Shaping an antibody against sporulation protein YqfC

A phenylalanine on an accessible strand lay at the heart of this site on YqfC, a sporulation protein from Symbiobacteriaceae. Around it were backbone groups open to hydrogen bonding, leucines, a tyrosine and several arginines.

The target sequence was: MQQRRRSLGERLVSLLELPGDAVLDVPRAVLIGSMELVVENHRGLLEYRPERVVLRLPDGTMTVDGADLRIGFLSPEQVVIRGRIDGLRQAPAEGGGA

The starting antibody Fv was: VH: QVQLQESGPGLVKPSETLSLTCTVSGFSIDENLWHWVRQAPGKGLEWLGVISYDGWTNYNTPFTSRLTISVDTSKNQFSLKLSSVTAADTAVYYCAREYFETLEHWGQGTLVTVSS VL: EIVLTQSPDFQSVTPKEKVTITCRASQSVGDDLHWYQQKPDQSPKLLIKHASELESGIPSRFSGSGSGTDFTLTINSLEAEDAATYYCQQGSSFPLTFGQGTKLEIK

Predicted complex (target, then binder):
């Protein structure tokens, strides 16, 4: 018996396609167990390695640490990161000031 | 209906720059990751590199000094430049779209011959 | 860099028989191993993703198995249209790599 394997991230991308979300301009992250992370309102990809993905945010960066990290989906509105996710950290924009 | 279409000169002189463009329809280039893969005549598939819509890239090690991949979101295109080519760079060049870790959509391929 | 070694390089097969192609990775790739079919003068076509997931539109006679370093593509009842070269590909780490290919011909 053959079945297409579907990730929860693929389903979340479909469900979270909503107009007007840019008004908030804040990142949102949905961690699904320890294996999938959906991040909304990111500002791009800075680093992509099996142990680390770094995203630009409006006011800083988000670092995802783990193993076997892979980007499943990437758009200006959303990114889906799959793999073993060990930690998330946010850092503010360097230098602060206003 | 998704299409990727490679275009560019099919003949390039040694030591010059090979330049190709992939035109994408049916998907926005703002989505996912975009790859170049080549295949020398009678040989296997060789991955060249990848680009994201916002310009993050990763290149296969032998090509890091010669290869540039770029994206033009206004034209829904991404491109490849390979400098200092030799006969070893003769190949069919494919562009491809990644979706959830796989190269799901491929262009038809374009043969580039490096010859005097 | 992760090297993928396929076996066999070439196989001539009678229709309706079972075909098995293996792919061995030089280090673990988890389930990030995918299979492509390439017919003469065509671009590659995705068959199996994540070791065992059949791509939409691919006949059920194709299946994949394995994880870590040892993977298998199986064609359970070969059809004439399955004559092609088959490649495994890992996406576990950059650079992405392909196996050297396995060419199947019909007797």
């Amino acid at each position: 018996m053959q079945q297409r394997r579907r990730s929860l991230g693929e389903r979340l991308v479909s469900l979270l396609e909503l107009p007007g979300d840019a008004v908030l301009d804040v990142p949102r992250a949905v961690l699904i167990g320890s294996m999938e992370l959906v991040v909304e309102n990111h500002r791009g990809l800075l680093e992509y390695r099996p142990e680390r993905v770094v995203l630009r945010l409006p006011d800083g960066t988000m670092t995802v640490d783990g193993a076997d990290l892979r980007i499943g989906f990437l758009s200006p509105e959303q990114v889906v990161i799959r793999g073993r996710i060990d930690g998330l950290r946010q850092a503010p924009a360097e230098g602060g000031g206003a | 209906q998704v299409q990727l279409q490679e275009s560019g000169p099919g003949l390039v002189k040694p030591s010059e720059t090979l330049s190709l463009t992939c035109t994408v329809s049916g998907f926005s280039i703002d989505e996912n990751l975009w790859h170049w893969v080549r295949q020398a005549p009678g040989k296997g598939l060789e991955w060249l590199g990848v680009i994201s819509y916002d310009g993050w890239t990763n290149y296969n090690t032998p090509f890091t000094s010669r290869l540039t991949i770029s994206v033009d979101t206004s034209k829904n295109q991404f491109s490849l430049k390979l400098s200092s080519v030799t006969a070893a760079d003769t190949a069919v060049y494919y562009c491809a779209r990644e979706y959830f870790e796989t190269l799901e959509h491929w262009g038809q391929g374009t043969l580039v011959t490096v010859s005097s | 860099e992760i090297v993928l070694t396929q076996s066999p390089d070439f196989q001539s097969v009678t229709p309706k028989e079972k075909v098995t192609i293996t792919c061995r990775a030089s280090q673990s790739v988890g389930d990030d191993l995918h299979w492509y079919q390439q017919k003469p003068d065509q671009s590659p076509k995705l068959l199996i993703k994540h070791a065992s997931e059949l791509e939409s539109g691919i006949p059920s006679r194709f299946s994949g198995s394995g994880s870590g370093t040892d993977f298998t593509l199986t064609i359970n009842s070969l059809e004439a249209e399955d004559a092609a070269t088959y490649y495994c590909q890992q996406g576990s780490s950059f650079p992405l790599t392909f196996g050297q290919g396995t060419k199947l011909e019909i007797k």

Every structure and every change in binding described here came from computation, not measurement. Heavy and light chain residues carry the prefixes H: and L:, and target residues carry none. Numbering runs sequentially along each chain. Each step mutated the best design so far, called the reference.

At the start, H:E31, H:N32 and H:F100 gathered around that phenylalanine, F73, while the backbones of H:N32 and H:F100 hydrogen bonded to those of L74 and G72, respectively. H:W56 and L:F94 lay against Y48, and acidic side chains paired with R70 and R82.

Step 1 combined H:W56I with L:S93E and was predicted to bind much more weakly. In CDR-H2, the tryptophan had spanned L45 and Y48, whereas isoleucine reached L45 and L46 and left the tyrosine. The new CDR-L3 glutamate sat near the like charge of D68, and the light chain's salt bridges to R70 disappeared. Lost aromatic packing and repulsion could both have contributed.

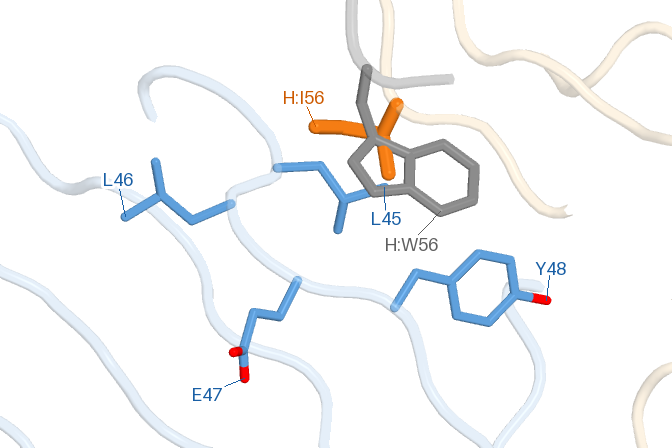
H:W56I is shown near L45, L46 and Y48, with the old side chain gray, the new one orange and target residues blue. Dashes in these pictures mark polar contacts in a single prediction; the text counts only contacts that most of the models share.

Step 2 made H:N32L, H:Y53L, H:E101W and L:D31E, for a large predicted loss. The original residues had held the stretch from F73 to P76 and paired with R70 and R82. The variant could not be placed reliably on the target, so its new contacts were unknown.

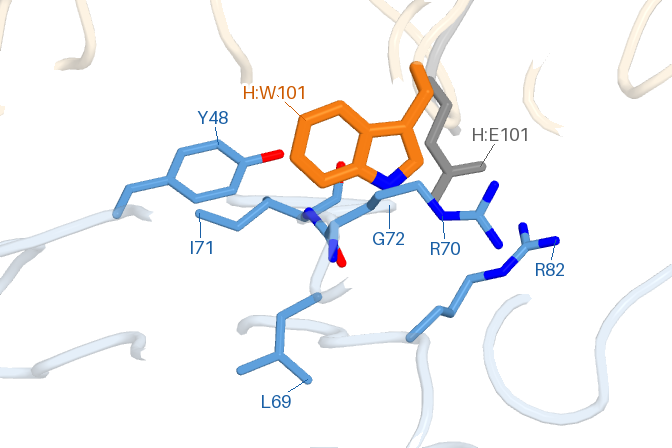
H:E101W is laid onto the reference pose near Y48, R70 and R82.

With H:F100Y and L:F94L, step 3 left predicted binding about the same, and the reference stayed. The CDR-H3 tyrosine preserved the phenylalanine's contacts and added V80, while the CDR-L3 leucine let go of Y48. The changes may have offset each other, or both may have mattered little.

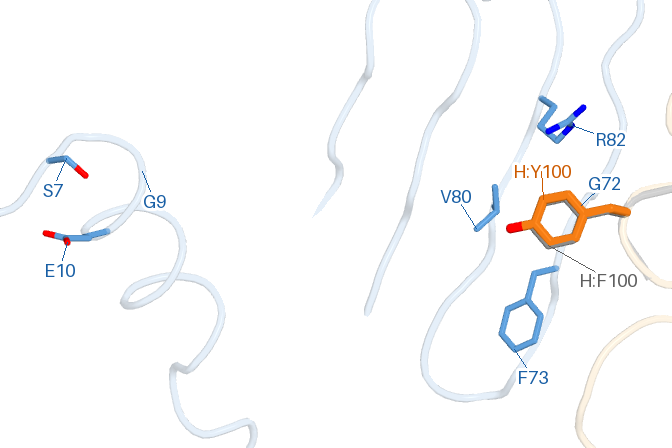
H:F100Y appears with G72, F73, V80 and R82.

Step 4 introduced H:L33I, H:Y99W and L:S56T, and predicted binding fell sharply. H:I33 settled against I71 and H:W99 against F73, where their predecessors had only grazed the target, and L:T56 stayed off the interface. However, H:D54 lost its packing with G44 and L:D31 its salt bridge to R70. Closer packing in one place may have disturbed the fit elsewhere.

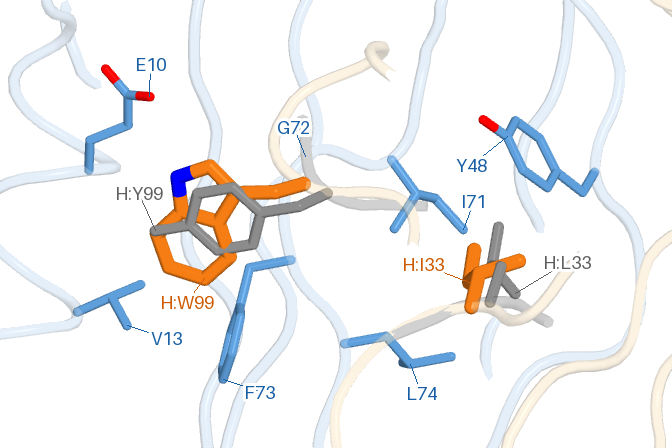
H:Y99W and H:L33I are shown beside I71, F73 and L74.

In step 5, H:E98H, H:Y99R, L:D31E and L:L54S brought a large predicted loss. None of the new residues made a lasting target contact, so even the conservative L:D31E gave up the bridge to R70. H:E101 picked up that arginine, but H:F100 no longer rested on G72, F73 or R82. Although H:E98 and H:Y99 had scarcely met the target, they may have helped position CDR-H3.

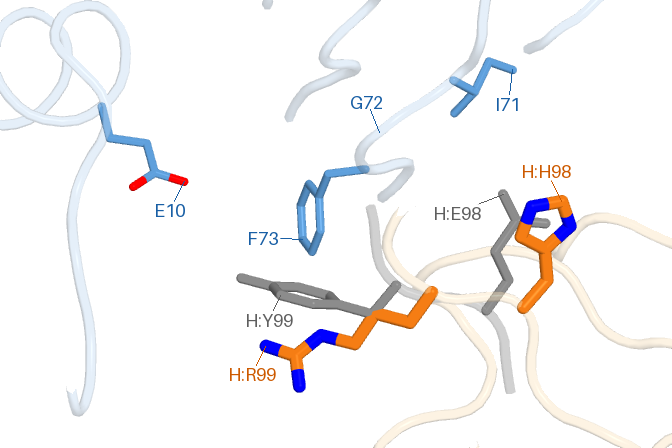
H:Y99R and H:E98H are drawn near I71, G72 and F73.

Step 6, carrying H:E31L, H:Y99G and L:D32E, was predicted to bind far more weakly. H:E31 had lain against F73, and L:D32 had paired with R70. No dependable arrangement emerged for the variant. Glycine might have loosened CDR-H3, but there were no contacts to confirm that.

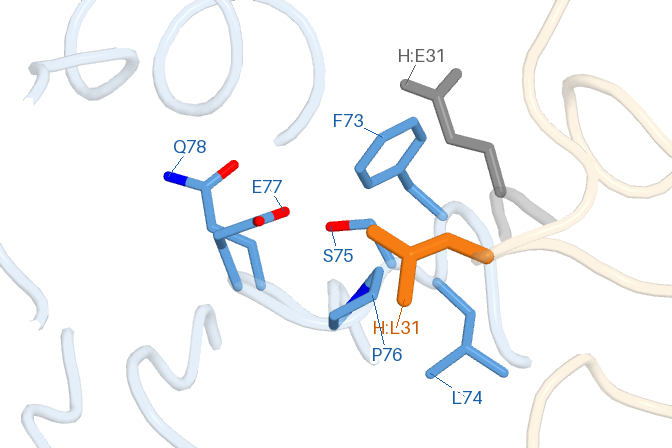
H:E31L is overlaid on the reference pose beside F73, L74 and S75.

Step 7 joined H:N32G, H:F100Y, H:L103F and L:F94A, giving a large predicted loss. Glycine kept the main-chain bond to L74 but lacked the asparagine's side-chain bond and its packing on F73. Alanine fell short of Y48, and L:D31 parted from R70. H:Y100 retained the earlier contacts and H:F103 made no steady ones, so the trimmed side chains were plausible causes.

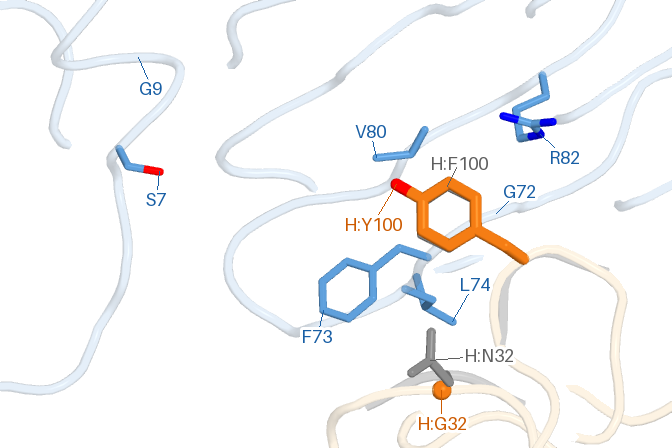
H:F100Y and H:N32G appear with G72, F73, L74 and R82.

Step 8 combined H:D30R, L:S92L and L:F94W and was predicted to bind more tightly. In CDR-H1, arginine rested on P76 as aspartate had. In CDR-L3, leucine turned a glancing touch of D68 into packing, and tryptophan offered Y48 a broader ring. Fuller coverage by that loop was a reasonable explanation, though no mutation was tested alone. All three entered the new reference.

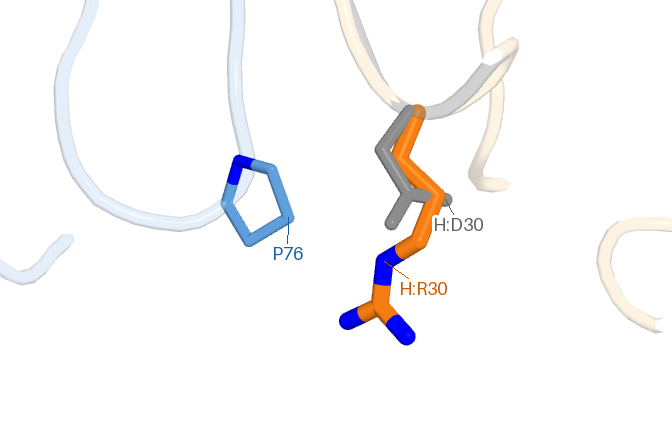
H:D30R is shown next to P76.

H:D54F and H:E101Q, in step 9, produced a predicted loss. Phenylalanine exchanged a hydrogen bond to the L45 backbone for packing on G44, L45 and L74, while neighbouring H:Y53 withdrew from L74 and S75. Glutamine hydrogen bonded to Y48 and the I71 backbone but could not form the salt bridge with R82. The new contacts apparently did not repay those surrendered.

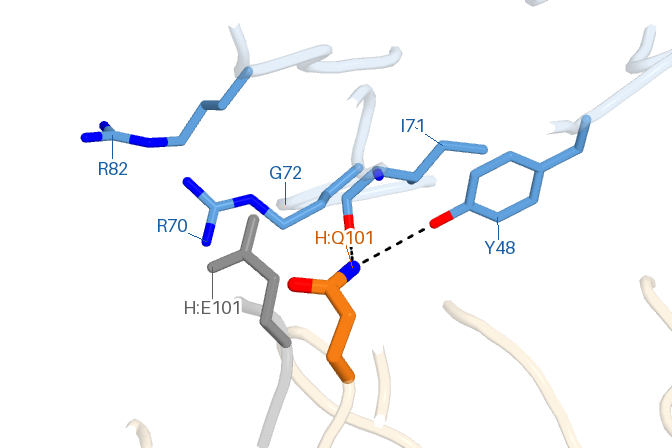
H:E101Q is drawn among Y48, R70, I71 and R82.

Step 10 paired H:E31T with L:D32G and was predicted to bind much more weakly. Threonine still lay against F73, and glycine removed what had become only a faint contact with R70. The clearer change was indirect, as H:F100 lost its backbone bond to G72 and its packing on F73. The local contacts did not explain that shift.

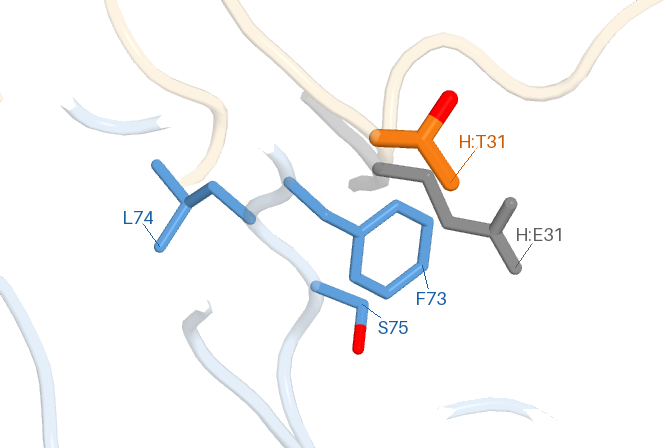
H:E31T appears beside F73, L74 and S75.

For step 11, H:S52E and H:F100R, the result was a large predicted loss. The CDR-H2 serine had only brushed L74, whereas the phenylalanine had fitted against G72, F73 and R82. Placing a positive charge near R82 might have been costly in this setting, but the modelled complex was too uncertain to tell.

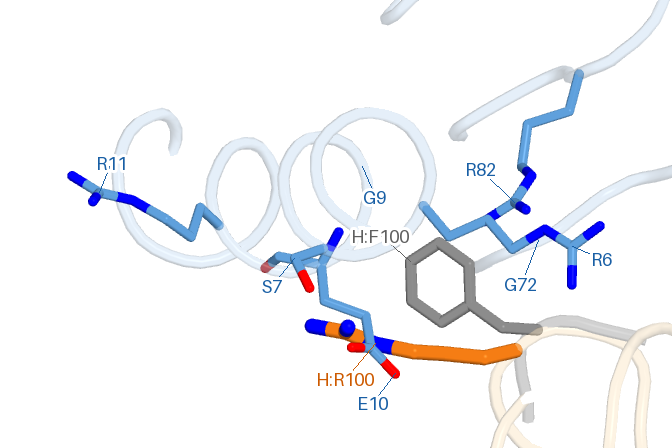
H:F100R is laid onto the reference pose near E10, G72 and R82.

Step 12 brought in H:E31R, H:Y53F, H:E101I and the framework mutation L:K49Q, and predicted binding dropped steeply. The old heavy chain residues had touched F73 through P76, R70 and R82, while L:K49 had no stable contact. No trustworthy pose was found. Removing acids beside an arginine-rich site was one possible cause.

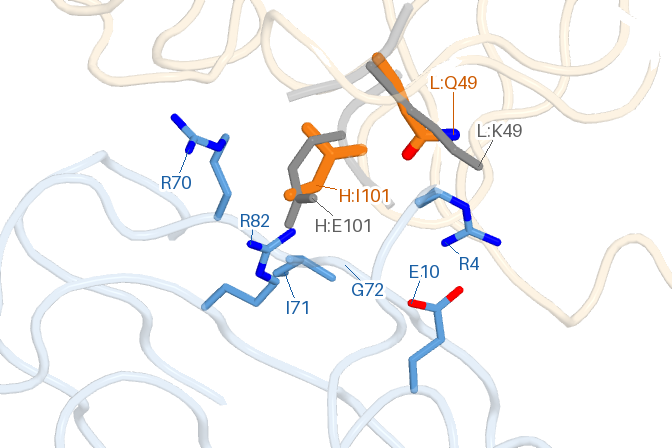
H:E101I and L:K49Q are shown with R70, G72 and R82.

Step 13 made H:N32G, H:Y53F, H:D54S and H:F100R, for a predicted gain. Glycine retained the backbone bond to L74, and H:L33 now packed against that leucine. H:F53 added H42 to the tyrosine's contacts, while serine kept the bond to the L45 backbone and met G44. Arginine held only F73, giving up G72 and R82, but H:E101 gained packing on G72 and a backbone hydrogen bond to R70.

All four were carried into the reference. Three had appeared in earlier predicted losses, which suggested that their value depended on the accompanying mutations. Smaller residues at H:32 and H:54 may have let the loops settle differently.

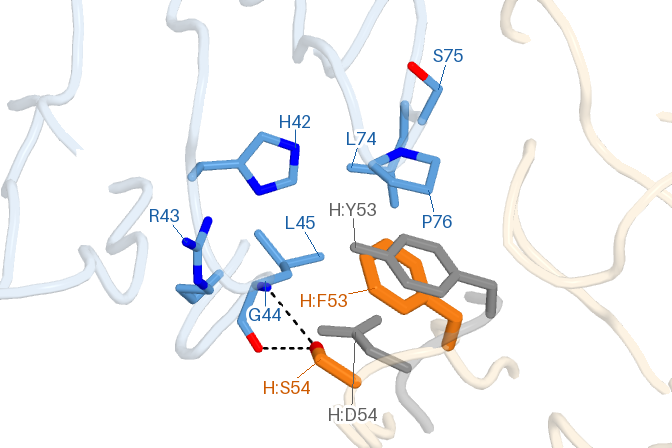
H:Y53F and H:D54S appear near H42, G44, L45, L74 and P76.

In step 14, H:S52I with H:E101W was predicted to bind far more weakly. The serine had been at the fringe of L45 and L74, and the glutamate had engaged R70, G72 and R82. The variant had no reliable placement. As in step 2, tryptophan at H:101 replaced a charge partner for R82 with bulk, a possible reason for both results.

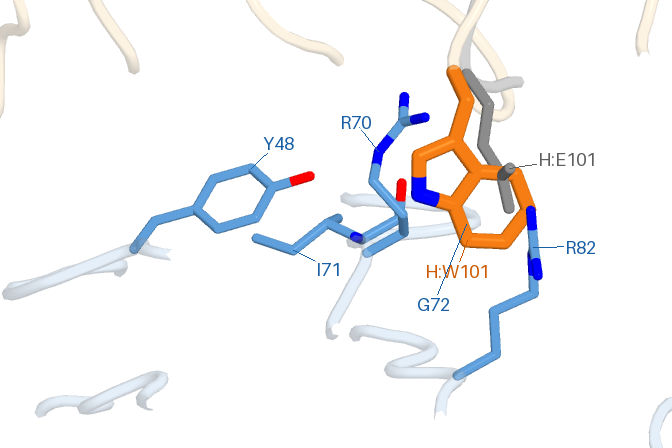
H:E101W is overlaid on the reference pose among R70, G72 and R82.

Step 15 paired H:S52E with L:D32G and was predicted to bind more tightly, becoming the reference. The longer glutamate packed against L45 and L74, presumably through its methylene groups, while H:L33 gained I71 and H:F53 gained G44. Glycine gave up a salt bridge that L:D32 had by then regained with R70, and H:E101 also left that arginine, although H:E98 paired with it. Better packing seemed to outweigh these costs. Both mutations had belonged to large predicted losses with other partners on an earlier reference.

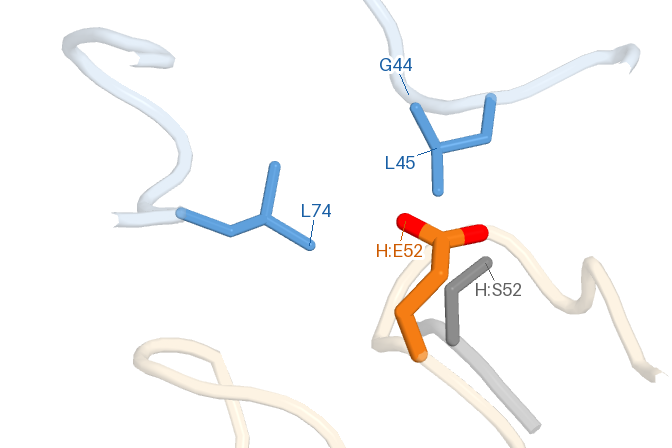
H:S52E is drawn with G44, L45 and L74.

H:G32V, L:L92K and L:S93W gave step 16 a large predicted loss. The glycine had bonded to the L74 backbone, the leucine had covered D68 and R70, and the serine had skimmed P50. The new contacts could not be established. A branched valine might have crowded the backbone pairing, or lysine might have been repelled by R70.

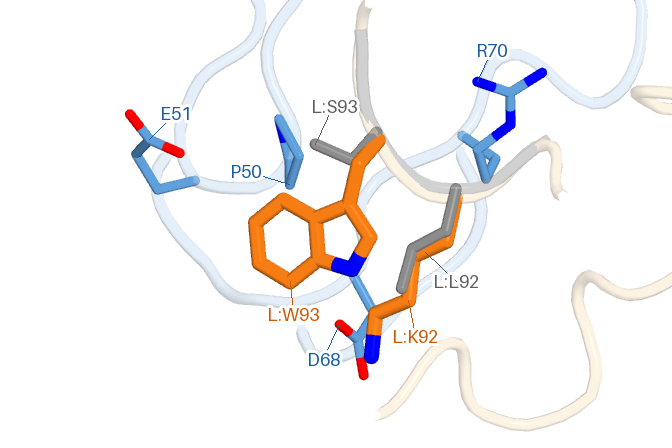
L:L92K and L:S93W are laid onto the reference pose near P50, D68 and R70.

Step 17 introduced H:E98W and H:Y99A, and the variant was predicted to bind much more weakly. Tryptophan forfeited the salt bridge to R70 and hardly reached Y48 and I71, while alanine only grazed F73, where tyrosine had packed. H:E101 took over R70, but H:L33 lost I71 and H:F53 lost H42 and G44. The disturbance appeared to spread from CDR-H3 to the other heavy chain loops.

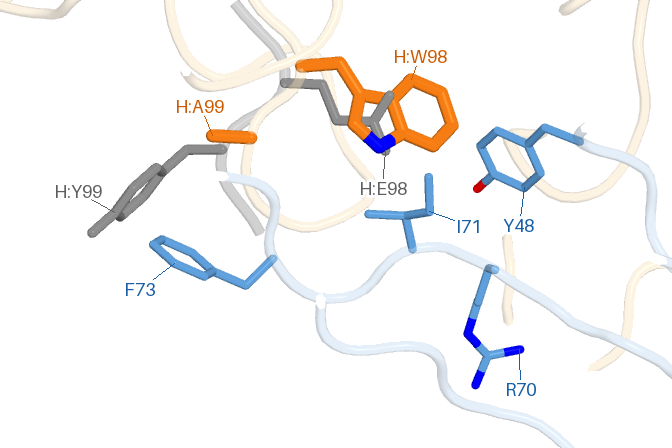
H:Y99A and H:E98W appear with Y48, R70, I71 and F73.

The best design overall came from step 15 and was predicted to bind far more tightly than the start, with a confidently modelled interface. It carried H:D30R, H:N32G, H:S52E, H:Y53F, H:D54S, H:F100R, L:D32G, L:S92L and L:F94W.

Its sequence was: VH: QVQLQESGPGLVKPSETLSLTCTVSGFSIREGLWHWVRQAPGKGLEWLGVIEFSGWTNYNTPFTSRLTISVDTSKNQFSLKLSSVTAADTAVYYCAREYRETLEHWGQGTLVTVSS VL: EIVLTQSPDFQSVTPKEKVTITCRASQSVGDGLHWYQQKPDQSPKLLIKHASELESGIPSRFSGSGSGTDFTLTINSLEAEDAATYYCQQGLSWPLTFGQGTKLEIK

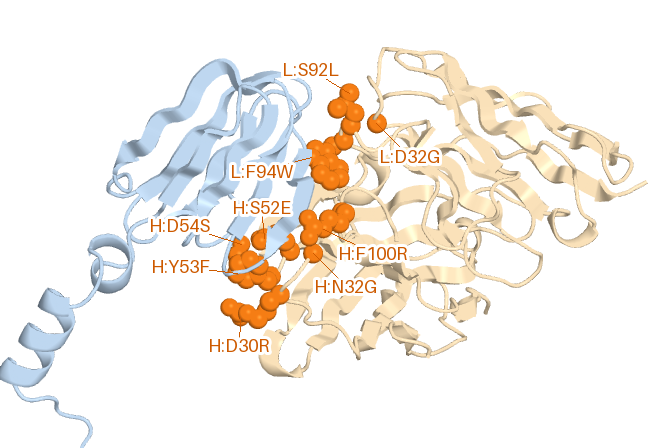
The whole complex is shown with the target pale blue, the binder pale orange and side chains that differ from the start as orange spheres.

Taken together, the predictions favored a binder that paired its backbone with L74 through H:32 and surrounded F73 with H:E31, H:Y99 and a large residue at H:100, aromatic or, in suitable company, arginine. They favored leucine at H:33 against I71 and L74, a long side chain at H:52 reaching L45 and L74, a ring at H:53, and a small polar residue at H:54 to bond with the L45 backbone. Tryptophans at H:56 and L:94 covered Y48, and leucine at L:92 lay along D68 and R70. Glutamates at H:98 and H:101 answered the charges of R70 and R82.

The predictions went against variants with leucine or valine at H:32, isoleucine at H:52 or H:56, an acid facing D68, or replacements for H:E31, H:E98, H:Y99 or H:E101. Because mutations always came in groups, these were preferences for combinations, and a side chain that accompanied a predicted loss in one setting could be part of a predicted gain in another.